Biochemist: What is the target, and where is the site?

Structural biologist: It is a Devosia protein containing a flagellar basal-body/hook C-terminal domain. The site runs along its helices and mixes hydrophobic side chains with charged ones. Every structure and outcome here is a computational prediction, with no assay behind it.

Biochemist: The target sequence is MAISSISIAAGGVQRASHQLEVSAGRIARVGAQDVDVSSEMVNVLNARTDFKANAKAIEASRDMSKALLDILA

The starting design, an 82-residue helical minibinder, is SELRRAVGDVVRAYVRFRRDVRAWRAAGPDDSEALERIADAIDDFVDAVKRLNEVIRRSGEPDGRAIRLTRRLAEEAARELD

Predicted structure:
């Protein structure tokens, strides 16, 4: 199985972004929906942590690839 | 009012977050600048919600009043997106 770190981390960003869209959208519509803001905020904070971790993994993978190309070139 | 401003900030931050996610999806998975814009939008949204919770708790206002105002402002912000 060939798995690139960018591909794995991009999947993590997409999942975290989706969770954020769901929870943030519910908080933003609290007047139109029965929303527990405290529970949704916990979901947002967890998704923010996951987003940042996966985004940093993407950045690190891109930086390593550039460094390797510089060495091999 | 303080409550009105806090609700508006939450809605505006949510709208920006949605726009930045769409931009990242169009730009490609490894676009670091697009990812950074999303991270900033998320941080702003979290801060806005924290301020809203603080405003509600300080005021002693019923959650129902804050909820009705949030809905009104969300509808106004959605029209501005169009």
């Amino acid at each position: 199985m060939a798995i690139s770190s960018i591909s794995i981390a991009a999947g993590g960003v997409q999942r975290a972004s989706h969770q954020l869209e769901v929870s943030a959208g519910r908080i933003a519509r609290v007047g139109a929906q029965d929303v527990d803001v405290s529970s949704e905020m916990v979901n947002v904070l967890n998704a923010r942590t996951d987003f940042k971790a996966n985004a940093k993994a993407i950045e690190a993978s891109r930086d390593m690839s550039k460094a390797l190309l510089d060495i091999l070139a | 009012s303080e409550l009105r401003r806090a609700v508006g900030d939450v809605v505006r931050a949510y709208v920006r977050f949605r726009r930045d996610v769409r931009a990242w999806r169009a730009a490609g998975p490894d676009d670091s600048e697009a990812l950074e814009r999303i991270a900033d939008a998320i941080d702003d949204f979290v801060d806005a919600v924290k301020r809203l919770n603080e405003v509600i708790r300080r005021s002693g206002e019923p959650d129902g009043r804050a909820i009705r105002l949030t809905r009104r402002l969300a509808e106004e912000a959605a029209r501005e997106l169009d």

Each candidate makes substitutions in the incumbent, the best binder so far. What happens with Y14E, L35K and K50A?

Structural biologist: Binder Y14 rests on target A24 and G25, L35 on target V13, A55 and I58, and K50 grazes target M41. The candidate scores below the start and has no reliable pose. Putting charges on hydrophobic surfaces may be the cost.

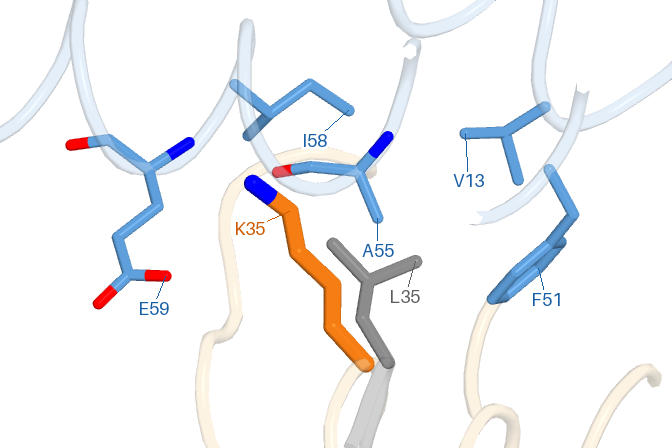
L35K overlaid on the incumbent's pose near target V13, A55 and I58, with the old side chain gray, the new one orange and target residues blue. In every panel, a dashed line is a polar contact in that particular model; the description keeps to bonds found in a majority of the models.

Biochemist: And Y14F, D43L and N53W?

Structural biologist: Besides Y14's packing, binder D43 forms salt bridges with target R48 and K52, and N53 brushes target V37. These substitutions are expected to hurt. The pose is uncertain, but leucine cannot pair with those positive charges.

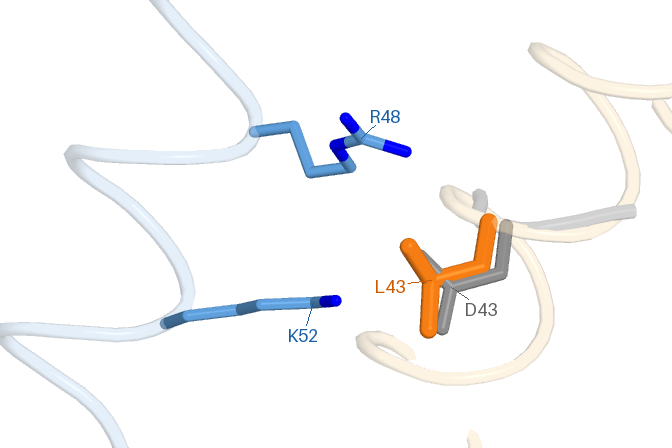
D43L overlaid on the incumbent's pose beside target R48 and K52.

Biochemist: What about F17Y, I42V and R71K?

Structural biologist: Binder F17 lies against target L20 and E21, I42 against target L20, R48 and F51, and R71 against target A32. Though conservative, the set underperforms in silico. No dependable pose emerges; valine may underfill the space I42 occupies.

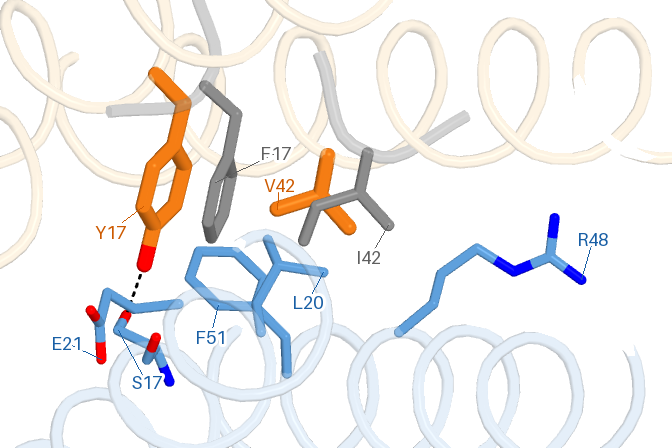
F17Y and I42V near target L20, E21, R48 and F51.

Biochemist: Y14V with L35Y?

Structural biologist: These replace the ring over target A24 and the leucine against target I58. The pair is less likely to bind, by the model, which cannot place it convincingly. Valine may reach too little and tyrosine too far.

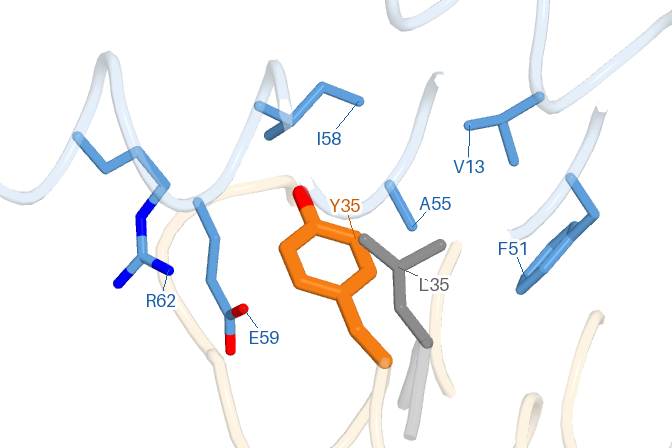
L35Y near target V13, F51, A55 and I58.

Biochemist: How do D43F and V46A fare?

Structural biologist: Binder D43 holds the salt bridges, and V46 touches target L45. The candidate is predicted to bind more weakly, with no settled pose. It plausibly sacrifices both charge pairing and hydrophobic contact.

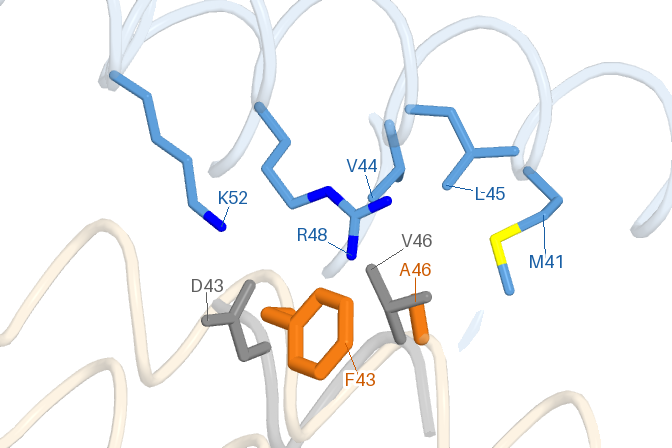
D43F and V46A overlaid on the incumbent's pose near target L45, R48 and K52.

Biochemist: Take F17V, L35D and D43Y.

Structural biologist: The old residues meet target L20, I58 and R48, respectively, among others. This candidate scores below the start. Its placement is unreliable, though aspartate seems ill suited to the nonpolar patch around target I58.

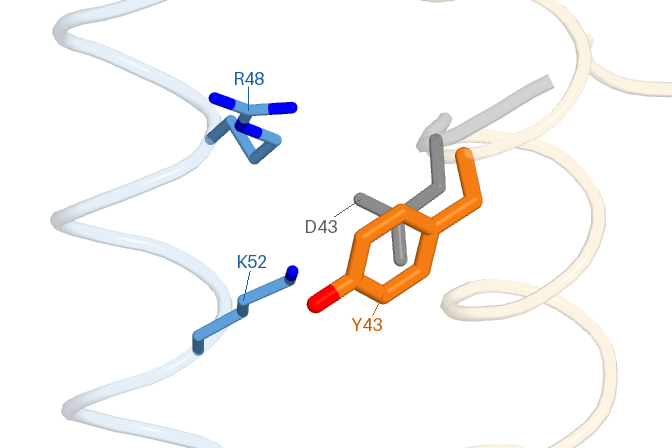
D43Y overlaid on the incumbent's pose beside target R48 and K52.

Biochemist: D43Q, F45V and K50W?

Structural biologist: Binder F45 covers target A24 and V44, while D43 pairs with target R48 and K52, and K50 skims target M41. The combination is expected to hurt, and its pose is doubtful. Every replacement for D43 removes its charge, a possible common cause, though none comes alone.

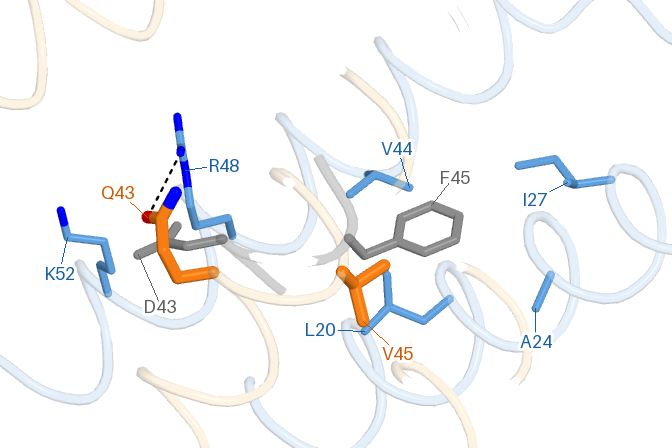
F45V and D43Q near target A24, V44, R48 and K52.

Biochemist: What of S32P, L35Q and F45Y?

Structural biologist: Binder S32 hydrogen-bonds to target R62, and L35 and F45 supply hydrophobic packing. The candidate underperforms in silico and lacks a trustworthy pose. Proline has no hydroxyl to offer, and the other substitutions put polar groups against nonpolar surfaces.

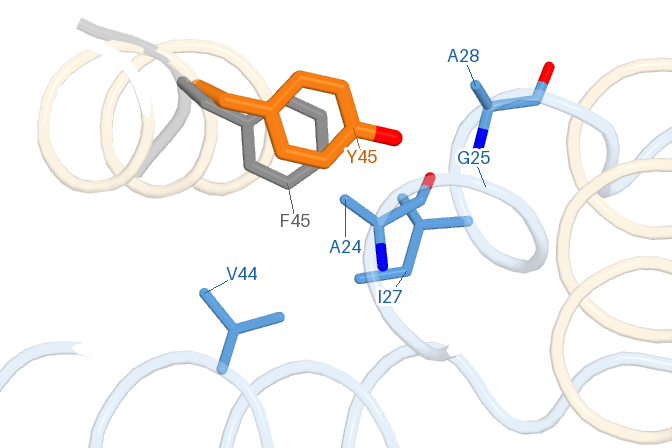
F45Y overlaid on the incumbent's pose near target A24, I27 and V44.

Biochemist: And K50A with G64E?

Structural biologist: Binder K50 only grazes target M41, and G64 has no lasting contact. The pair scores above the start and becomes the incumbent. A50 sits against target M41, while E64 makes no steady contact. The pose shifts: binder V10 gains target I27 and Y14 gains target L20 and E21, though R18, W24 and L35 give up some packing. Trimming the lysine may allow a closer fit, but K50A is never tested alone.

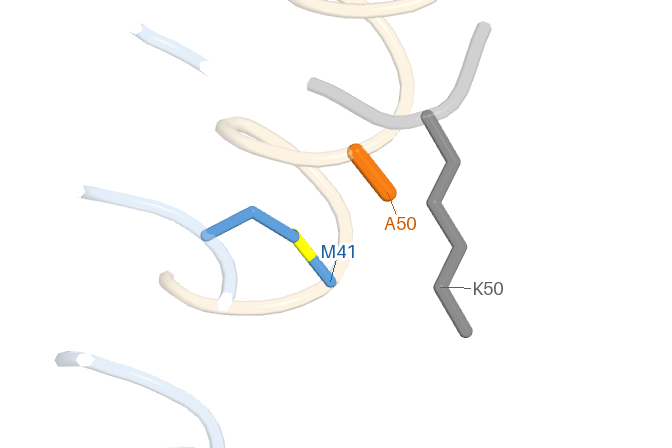
K50A beside target M41.

Biochemist: From there, F17L, R25E and N53M?

Structural biologist: Binder F17 now touches target A16, S17 and L20, and R25 has no steady partner. N53 contacts target V37 and hydrogen-bonds to target S38. The candidate is predicted to bind much more tightly, and all three substitutions carry forward. L17 keeps target L20, E25 hydrogen-bonds to target Q14, and M53 lies on target S38 and M41. Binder W24 regains target Q14, while D43 loses target K52. Methionine's flexible, nonpolar chain may suit M41, but the credit is shared.

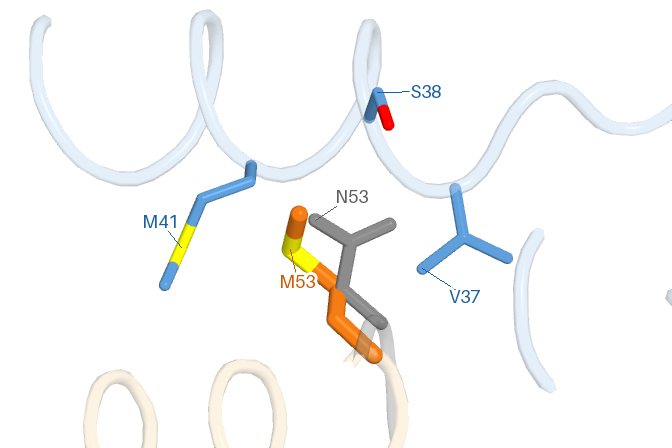
N53M near target V37, S38 and M41.

Biochemist: How about L52W, D63A and T70L?

Structural biologist: Binder L52 sits on target V37; D63 and T70 make no stable contact. This set scores far below the incumbent. W52 keeps V37 and L70 reaches target I27 and A28, but the binder's first helix loses contacts with target I27, L20 and Q14. The added bulk may lever that helix away.

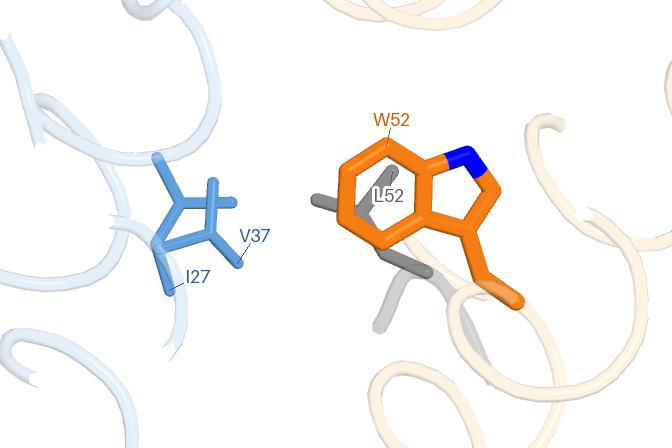
L52W near target I27 and V37.

Biochemist: V49L with D63A?

Structural biologist: Binder V49 nestles against target I27 and M41, and D63 is in a loop with no target partner. The pair is much less likely to bind, by the model. L49 adds target V44, while binder L52 loses target V37. Leucine may crowd the site, or D63 may support the binder's own fold.

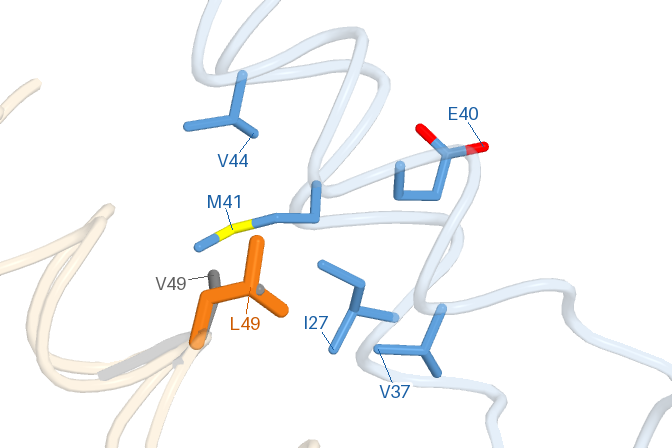
V49L among target I27, V37, M41 and V44.

Biochemist: What do Y14L and W24E do?

Structural biologist: Binder Y14 spans target L20, E21 and A24, and W24 covers target A10, V13 and Q14. The substitutions are expected to hurt badly, leaving no credible pose. Removing both rings probably strips away broad packing surfaces.

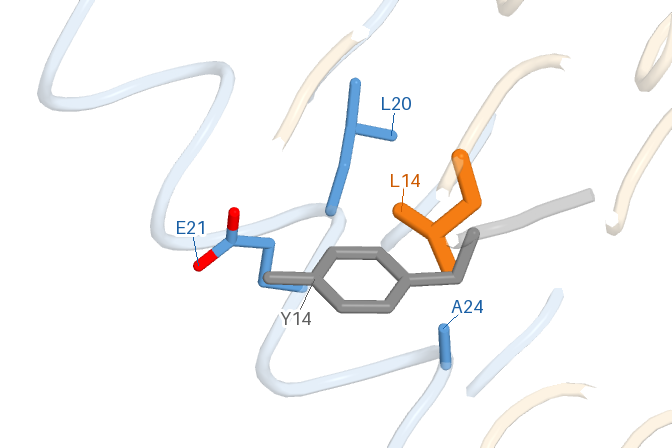
Y14L near target L20, E21 and A24.

Biochemist: Consider A39G, V49L and T70L.

Structural biologist: Binder A39 touches target F51, V49 touches target I27 and M41, and T70 has no steady partner. The candidate greatly underperforms in silico. L49 retains its partners, while G39 only skims F51 and L70 skims I27. Binder V10 loses target I27, and Y14 and F45 lose target L20, again suggesting that extra bulk disturbs the fit.

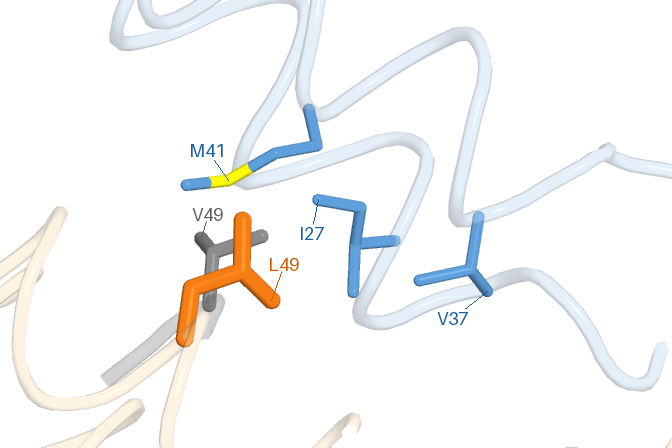
V49L near target I27, V37 and M41.

Biochemist: And D30R with V49T?

Structural biologist: Binder D30 lies against target R62, and V49 against target I27 and M41. Binding is predicted to be much weaker. R30 contacts target I6 instead, perhaps repelled by R62, and binder E36 comes near the like-charged target E59. Binder Y14 slips off target L20 and E21. T49 keeps its neighbors but offers them a hydroxyl, probably a poor match.

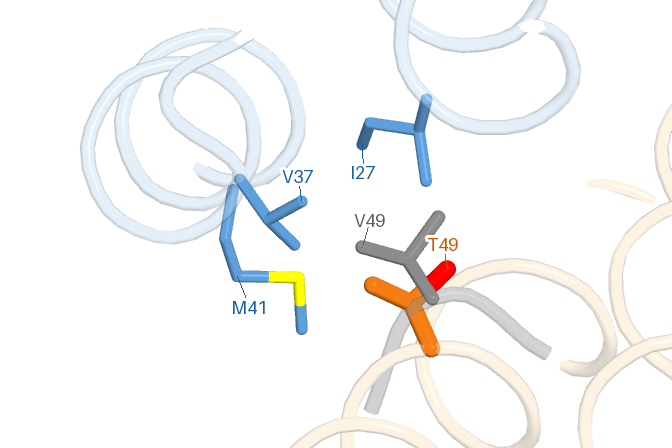
V49T near target I27, V37 and M41.

Biochemist: V46Y and E75Y?

Structural biologist: Binder V46 now packs against target V44 and R48, while E75 brushes target R29 and A32. The candidate scores far below the incumbent, and its placement is uncertain. Tyrosine may be too large for position 46.

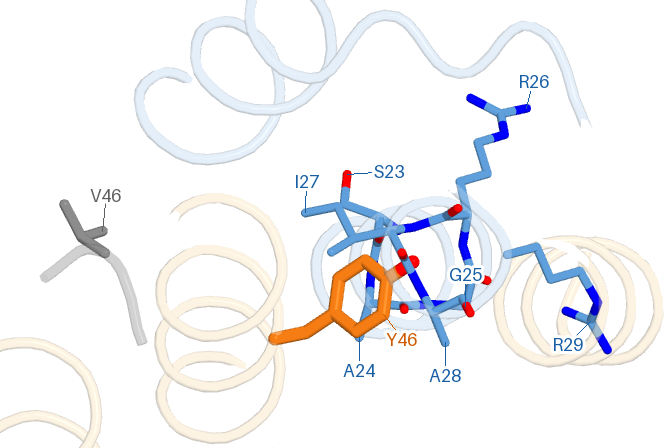
V46Y overlaid on the incumbent's pose near target A24, I27 and A28.

Biochemist: What about E25R with V49L?

Structural biologist: Binder E25 hydrogen-bonds to target Q14, and V49 rests on target I27 and M41. The pair is far less likely to bind, by the model. R25 still bonds to Q14 and L49 adds target V44, but binder V10, Y14 and L35 lose target I27, L20 and F51, respectively. V49L recurs with different companions and the same outcome, which points to leucine fitting poorly.

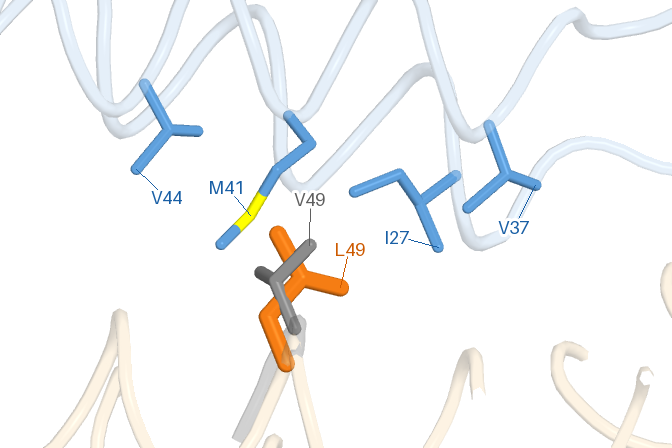
V49L among target I27, V37, M41 and V44.

Biochemist: And A39G, R57E and I67G?

Structural biologist: Binder A39 touches target F51, R57 has no steady contact, and I67 grazes target G31. The candidate outperforms the incumbent in silico and replaces it. G39 only skims F51, and neither E57 nor G67 holds a target contact, so the contacts do not explain the gain.

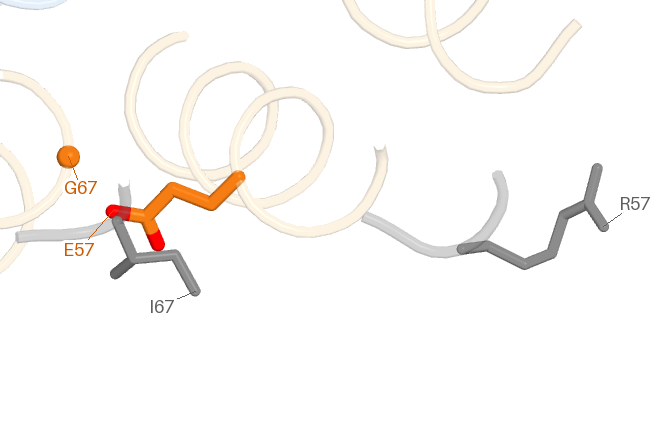
I67G and R57E, with the old binder overlaid on the new pose and no target residue close enough to draw.

Biochemist: Which design is best overall?

Structural biologist: That one, carrying F17L, R25E, A39G, K50A, N53M, R57E, G64E and I67G. It scores far above the start, and its interface is predicted with confidence.

Its sequence is SELRRAVGDVVRAYVRLRRDVRAWEAAGPDDSEALERIGDAIDDFVDAVARLMEVIERSGEPDERAGRLTRRLAEEAARELD

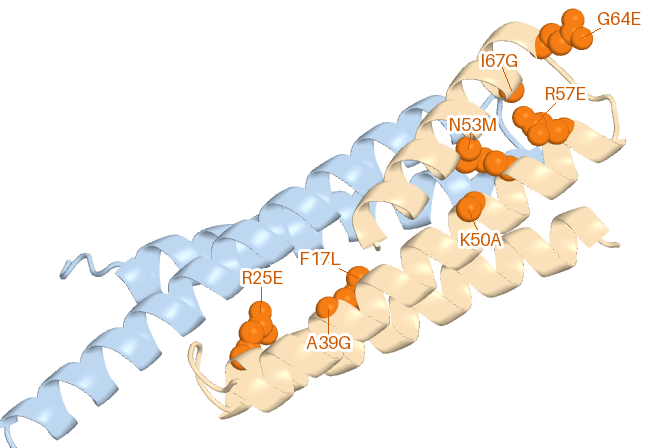
The final complex, with the target pale blue, the binder pale orange and side chains that differ from the start as orange spheres.

Biochemist: So what does this target want from a binder?

Structural biologist: The predictions favor a long hydrophobic face on the binder's first two helices. Aromatic Y14, W24 and F45 cover the target from A10 to A24, with L17 on target L20. Aliphatic L35, I38 and I42 gather around target F51. Compact valines at 46 and 49 fit target V44 and the I27–M41 patch, respectively, while L52 and M53 cover target V37 and M41, with a small alanine at 50.

Polar partners complete the face: acidic D43 for target R48, D30 and S32 for target R62, and E25 for target Q14.

The predictions disfavor charged or polar groups at binder position 35, losing the charge at 43, a positive charge at 30, removing the rings at 14, 24 and 45, and extra bulk at 46, 49 or 52. Since substitutions always come in groups, each preference is an inference.